The target was a Crp/Fnr family transcriptional regulator from Pseudomonadota, possibly just one domain of the protein.

Target sequence: MTDIDKAQALAGSTLGGELDADECQALAERMGVISLQAGETLVDEDQDRRTLFVLARGRLCVCKSVGGKEETVYQMRPGECAGTRAFVDGKPRRAALRAEEPVTVLTLEPEDFDALIETHPRLVFKIMRAMFRITHSNLMRMNLESAEMRNYLLKSGGRY

The site was mostly helical, with a hydrophobic middle formed by target V88, F125, M128 and F132 and a charged rim that included K91, D114, E118, R122 and R129. A 70-residue minibinder lay across it, making contact through its second and third helices.

Starting binder: SKKEEVKEKLKKIKKLAKKMDPKNDEFTAIFKILVRVLIKLMKQGDDDDEEILEMAEELYEFIESYAAKQ

Computed backbone of the complex, before any changes:
Amino acid sequence: MTDIDKAQALAGSTLGGELDADECQALAERMGVISLQAGETLVDEDQDRRTLFVLARGRLCVCKSVGGKEETVYQMRPGECAGTRAFVDGKPRRAALRAEEPVTVLTLEPEDFDALIETHPRLVFKIMRAMFRITHSNLMRMNLESAEMRNYLLKSGGRY
Amino acid sequence: SKKEEVKEKLKKIKKLAKKMDPKNDEFTAIFKILVRVLIKLMKQGDDDDEEILEMAEELYEFIESYAAKQ
Repeated sequence: MTDIDKAQALAGSTLGGELDADECQALAERMGVISLQAGETLVDEDQDRRTLFVLARGRLCVCKSVGGKEETVYQMRPGECAGTRAFVDGKPRRAALRAEEPVTVLTLEPEDFDALIETHPRLVFKIMRAMFRITHSNLMRMNLESAEMRNYLLKSGGRY
Repeated sequence: SKKEEVKEKLKKIKKLAKKMDPKNDEFTAIFKILVRVLIKLMKQGDDDDEEILEMAEELYEFIESYAAKQ
């Protein structure tokens, strides 16, 4: 992926939706790319890895251990981010990310982001504002899914 | 001065952040980084004080709105 391709993927993402073209390009120049085949793992649950991920292409399954079995709890689509918590506060991953099909993922390391504070502090402010909105949206989704799962289990007699 | 207004807004932001639910450390970490960036801009900028104040006011509104929903 070229820097131009990365910038275009950022502009369409929840991370970069408020960034102008020059800002997307500046961020893209600090990001890496990972490609995975179907069935491959991006990160494991509880892994100590702080990388922020932006899904550019394909589908990632968010997987957690529930009662000793791994369950898919969410499917990420292009434009969505993962790992905002690990990125900002350094705590281990709460879930595994596994490729359901071939994926392309943009990566941002905390060290490269910290360097942007010195050179592009207004860009960093916009990125952190986007992370605030992503975090809020993720929290609201998780609360709704928890309620739906609880209701499903009650109706099904606790099959899980 | 606008620099004094930013400093006062940052104090209010920090006070509100302390009232937030401690179980959601991610928001606290995000707010700490945002405050760090605003302090950086305030120390650098001699011609951007009004923009920095607008950014600080926006951050205060974010935190206030989020805190009210807790």

All structures and effects on binding described here came from computational prediction, and none was measured at the bench. Mutations always refer to the binder, and each mutant was built on the running best and compared with it.

## Mutant 1: F27M

F27M left predicted binding about the same. In helix 2, F27 had rested against target F132, T135 and H136, and methionine kept F132 and T135 while trading H136 for L139. A flexible hydrophobic chain apparently could stand in for the ring, but the starting design remained the running best.

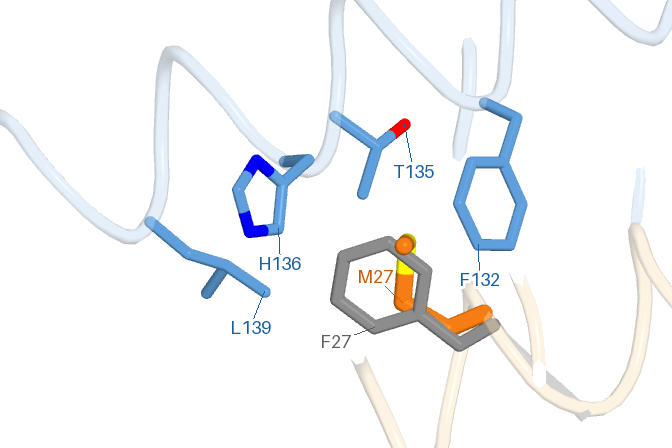
F27M near target F132, T135, H136 and L139, with the old side chain gray, the new one orange and target residues blue. Only one of the repeated predictions is pictured each time, with dashes for its possible hydrogen bonds; the description keeps to bonds found in a majority of the models.

## Mutant 2: E58D

E58D was predicted to improve binding. The helix 3 glutamate had formed a salt bridge with target R129, which the shorter aspartate hardly reached. However, binder M20 gained contact with target F132, and binder L59 with F125, so better hydrophobic packing may have outweighed the lost charge pair. E58D was carried forward.

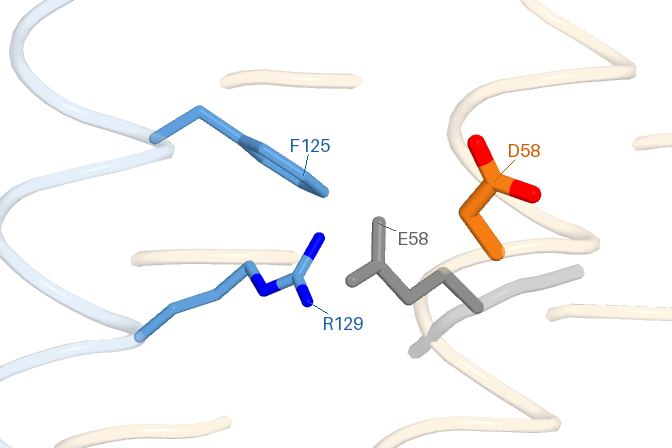
E58D with target F125 and R129.

## Mutant 3: F27A+I33W

The calculation strongly disfavored F27A+I33W. Alanine at 27 kept target F132 but gave up T135, H136 and L139. Tryptophan at 33, also in helix 2, extended from target M128 to F87, F113 and I117, while the new M20 and L59 contacts disappeared. Removing the ring at 27 plausibly hurt, though the pair did not separate the two effects.

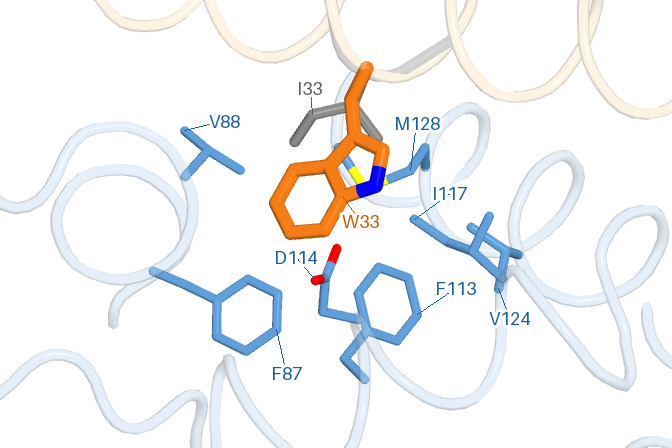
I33W among target F87, F113, I117 and M128.

## Mutant 4: E26F+I30W

E26F+I30W was predicted to bind better. E26 had hydrogen-bonded to target T84, T135 and the R85 backbone. Phenylalanine gave up those bonds and lay against R85, V88, F132 and T135. One helical turn along, tryptophan at 30 lost target V88, kept M128 and F132, and added a hydrogen bond to the M128 backbone. Large aromatics seemed to suit this hydrophobic patch, and both joined the running best.

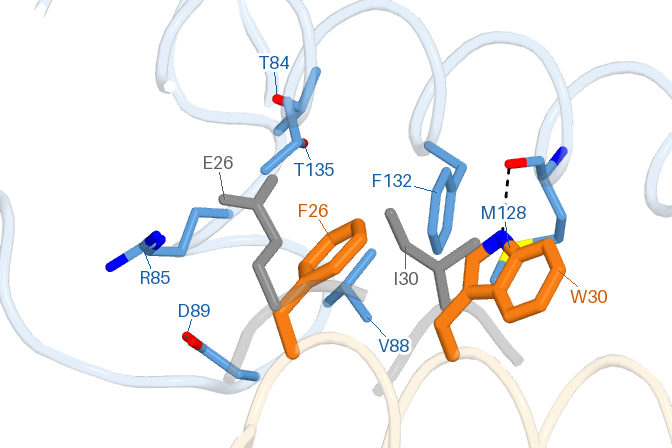
E26F and I30W with target T84, R85, V88, M128, F132 and T135.

## Mutant 5: W30F

W30F was expected to reduce affinity sharply. Phenylalanine still touched target M128 and F132, but it lacks the indole NH and could not bond to the M128 backbone. An aromatic ring alone was apparently not enough.

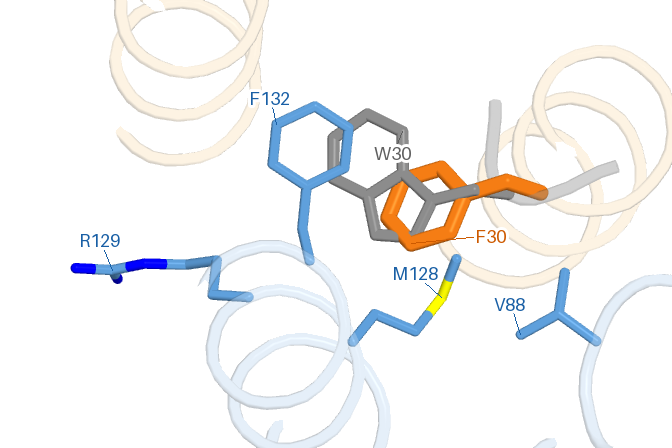
W30F beside target M128 and F132.

## Mutant 6: W30V

W30V was predicted to bind worse. Valine contacted target V88, M128 and F132, yet the backbone hydrogen bond was again missing, and binder A29 slipped off target D89. The contacts did not explain why valine cost less than phenylalanine.

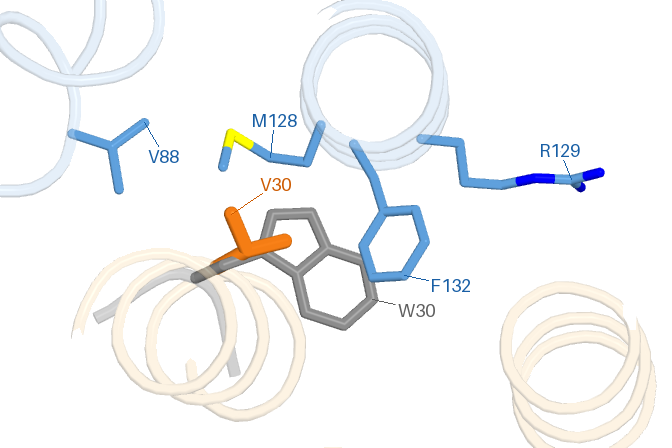
W30V with target V88, M128 and F132.

## Mutant 7: D25K

With D25K, predicted binding was essentially unchanged. At the start of helix 2, D25 had formed a salt bridge with target K91, whereas lysine merely lay against it. Since even charge reversal was tolerated, this peripheral pair probably contributed little. D25 stayed.

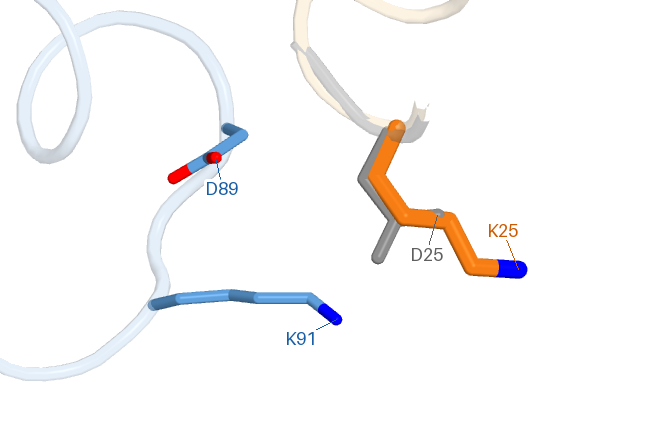
D25K near target D89 and K91.

## Mutant 8: E51W

E51W was disfavored by the calculation. Tryptophan in helix 3 still touched target R122 but could not replace the glutamate's salt bridge, and binder M55 also lost contact with R122. This arginine seemed to prefer an acidic partner to a bulky ring.

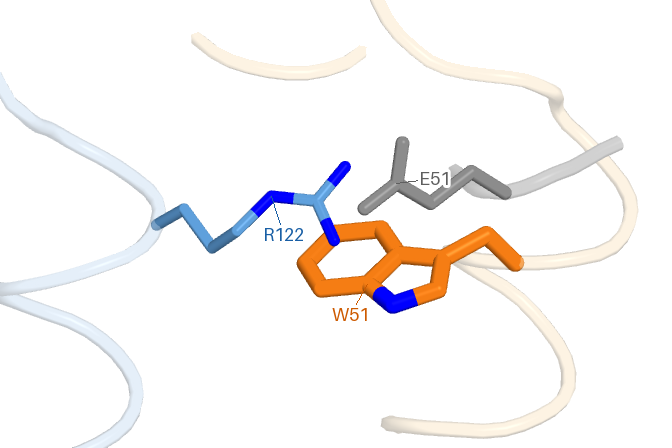
E51W beside target R122.

## Mutant 9: F62D

F62D was expected to enhance affinity greatly. The helix 3 phenylalanine had leaned on target R129, F132 and R133, and aspartate exchanged those contacts for a salt bridge with R129. Meanwhile, in binder helix 1, A17 reached target F132, and M20 reached F132 and H136. The smaller residue may have both satisfied the arginine and made room for helix 1. This mutant became the running best.

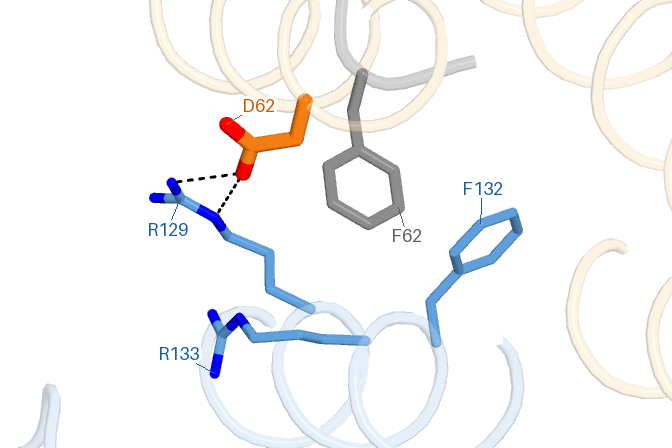
F62D with target R129, F132 and R133.

## Mutant 10: W30I

Restoring the original residue with W30I was predicted to impair binding severely. Isoleucine touched target V88, M128, M131 and F132, but the bond to the M128 backbone vanished, as did the A17 and M20 contacts. Every replacement for W30 had lost that bond, suggesting that it mattered more than broad hydrophobic contact.

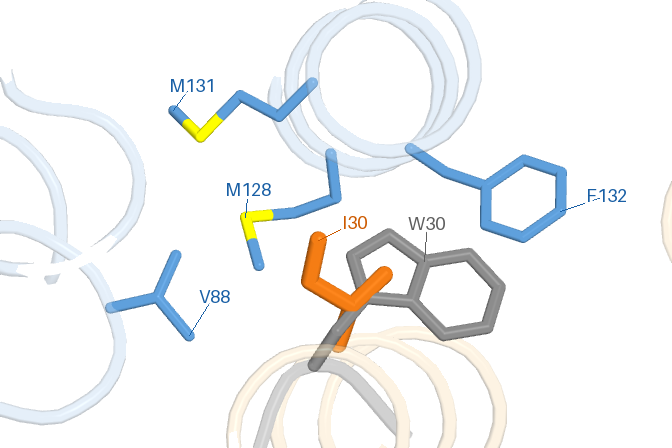
W30I among target V88, M128, M131 and F132.

## Mutant 11: V37L+L38I

V37L+L38I was predicted to bind worse. Later in helix 2, V37 had nestled among target I117, P121, V124 and F125, and leucine lost I117. Isoleucine at 38 kept the contact with F125. Both mutations preserved hydrophobicity, so shape was the likelier problem.

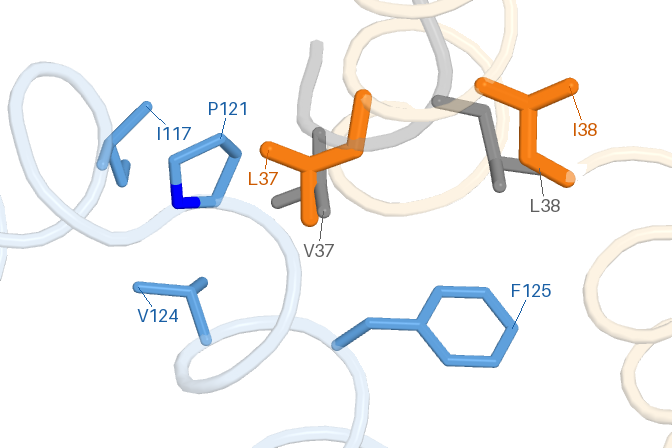
V37L and L38I with target I117, P121, V124 and F125.

## Mutant 12: I33W+M55S

The calculation disfavored I33W+M55S. Tryptophan kept target F113 and M128, added F87 and V88, and hydrogen-bonded to D114. In helix 3, serine retained F125 but replaced methionine's packing against R122 with a hydrogen bond. Binder F27 also lost target T135 and L139, and the new contacts apparently did not cover the losses.

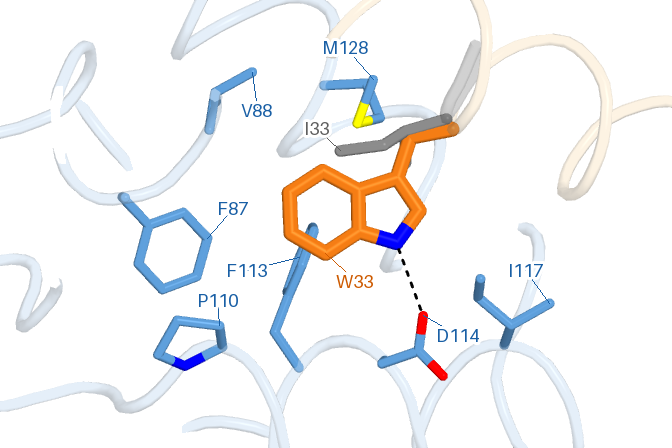
I33W with target F87, V88, F113, D114 and M128.

## Mutant 13: F31L+I33W

F31L+I33W was expected to reduce affinity. Neither residue at position 31 made lasting contact with the target, while W33 added target F87 to F113 and M128. Binder A17 and M20 came away from the target. Either tryptophan's bulk or altered packing within the binder could have shifted the fit.

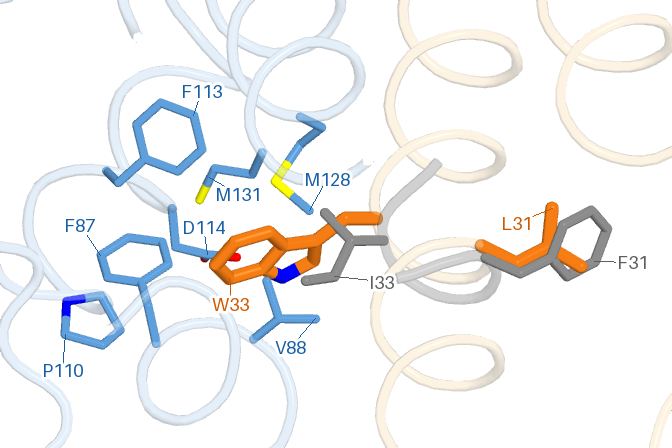
I33W and F31L with target F87, F113 and M128.

## Mutant 14: V37L

V37L alone was predicted to impair binding. Leucine again lost target I117 while keeping P121, V124 and F125, and the A17 and M20 contacts disappeared. This mutation was thus unfavorable even without L38I, probably because compact valine fitted the pocket better.

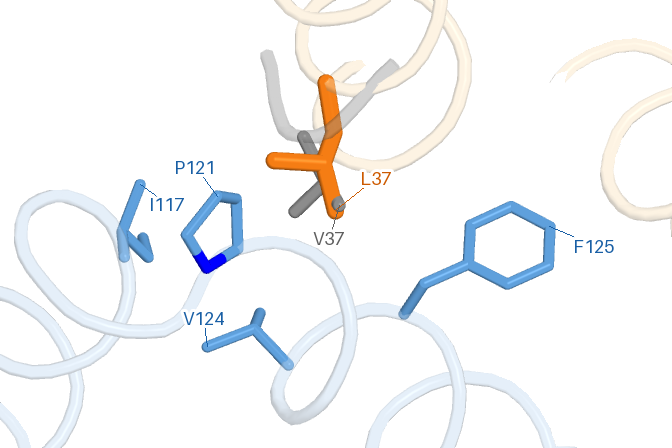
V37L among target I117, P121, V124 and F125.

## Mutant 15: N24Q+L34A

N24Q+L34A was predicted to bind worse. In the loop before helix 2, N24 had hydrogen-bonded to target R85, but the longer glutamine only grazed R85, H136 and L139. Alanine at 34 touched target M128 instead of leucine's partner F125, and A17 and M20 again lost their hold. Either mutation could have been responsible.

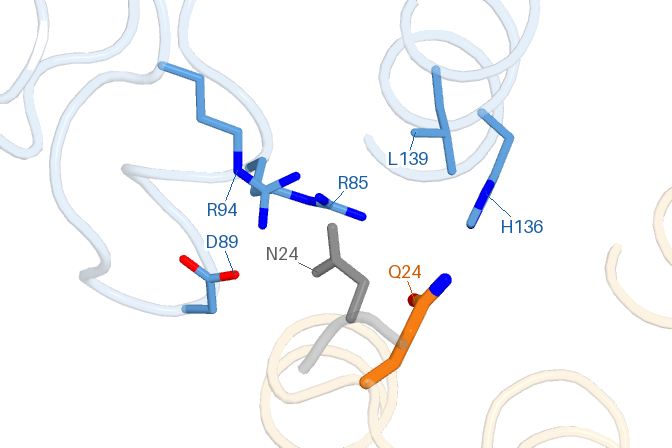
N24Q near target R85, H136 and L139.

## Mutant 16: F26V

F26V was strongly disfavored by the calculation. The phenylalanine had spanned target T84, R85, V88, M131 and T135, whereas valine reached only R85. Hydrophobic character seemed insufficient without the size to fill this pocket.

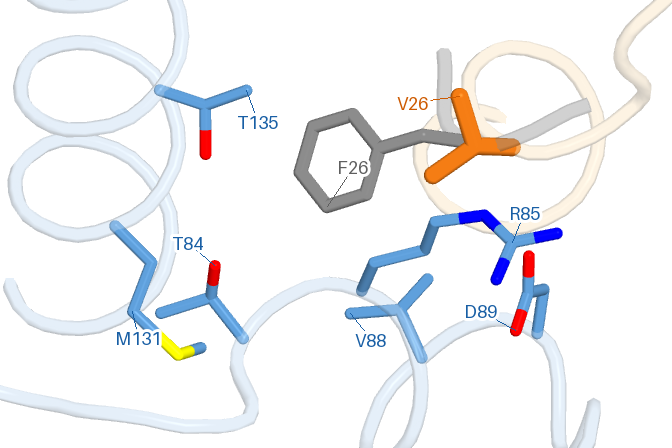
F26V with target T84, R85, V88, M131 and T135.

## Mutant 17: D25S+A56P

D25S+A56P was predicted to bind much worse. Serine exchanged the salt bridge with target K91 for a hydrogen bond to D89. Position 56 only brushed target F125, before and after. Given the earlier tolerance of D25K, proline disrupting helix 3 was the likelier cause, although it was not tested alone.

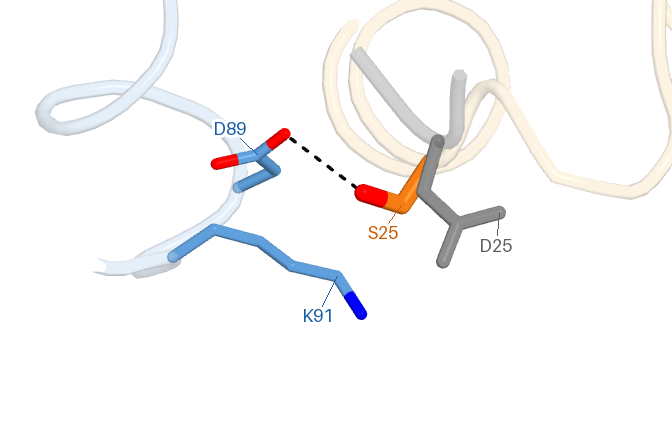
D25S near target D89 and K91.

## Mutant 18: D25Y+F27L

D25Y+F27L was expected to reduce affinity. Tyrosine lay against target D89 and K91 without a salt bridge. Leucine at 27 failed to hold phenylalanine's contacts with F132, T135 and L139. That loss may have mattered more, since methionine had made those contacts and been tolerated.

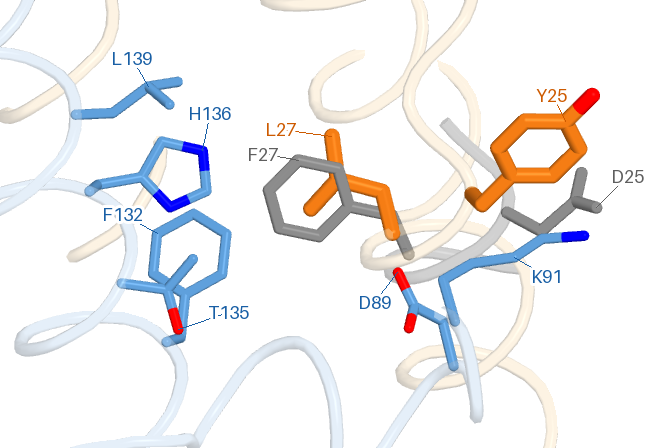
D25Y and F27L with target D89, K91, F132, T135 and L139.

## Mutant 19: M55S

M55S alone was predicted to impair binding greatly. Methionine had bridged target R122 and F125, while serine touched only F125, suggesting a need for a long nonpolar chain. The penalty exceeded that of I33W+M55S, so W33 may have partly compensated in that pair.

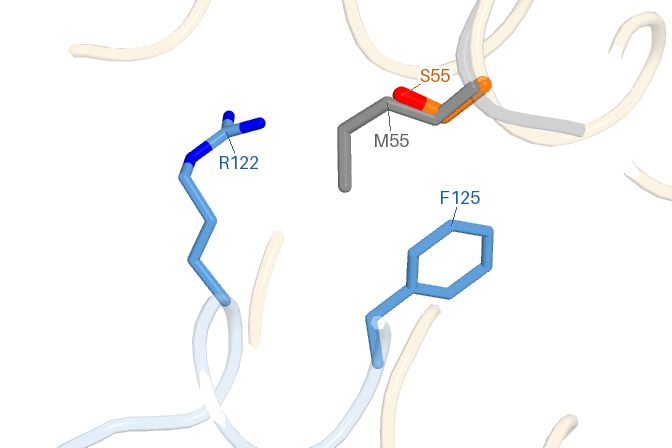
M55S beside target R122 and F125.

## The overall best

The best design was mutant 9, carrying E26F+I30W+E58D+F62D. It was predicted to bind far better than the starting binder, with a confidently modelled interface.

Final binder: SKKEEVKEKLKKIKKLAKKMDPKNDFFTAWFKILVRVLIKLMKQGDDDDEEILEMAEDLYEDIESYAAKQ

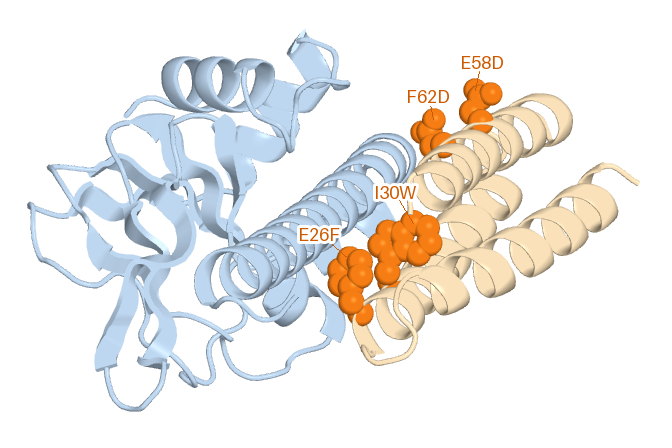
The final complex, with the target pale blue, the binder pale orange and side chains that differ from the start as orange spheres.

## What this target wanted

The predictions favored an interface built around binder helix 2. Position 26 needed a large ring between target V88, M131 and T135, and position 30 needed tryptophan, probably for its hydrogen bond to the M128 backbone. Position 27 accepted phenylalanine or methionine, and valine suited position 37.

In helix 3, the predictions favored methionine at 55 against target R122 and F125, glutamate at 51 facing R122, and aspartate at 58 and 62 near R129. The aspartate at 62 also came with helix 1 contacts to F132 and H136, which many disfavored mutants lost. The charge at binder position 25 appeared to matter little.

The changes to avoid, by these calculations, were replacing W30, shrinking F26 or M55, lengthening V37, swapping E51 for a bulky ring and probably placing proline in helix 3. Tryptophan at 33 was never tried alone, and although it reached more of the target, no mutant carrying it was favored.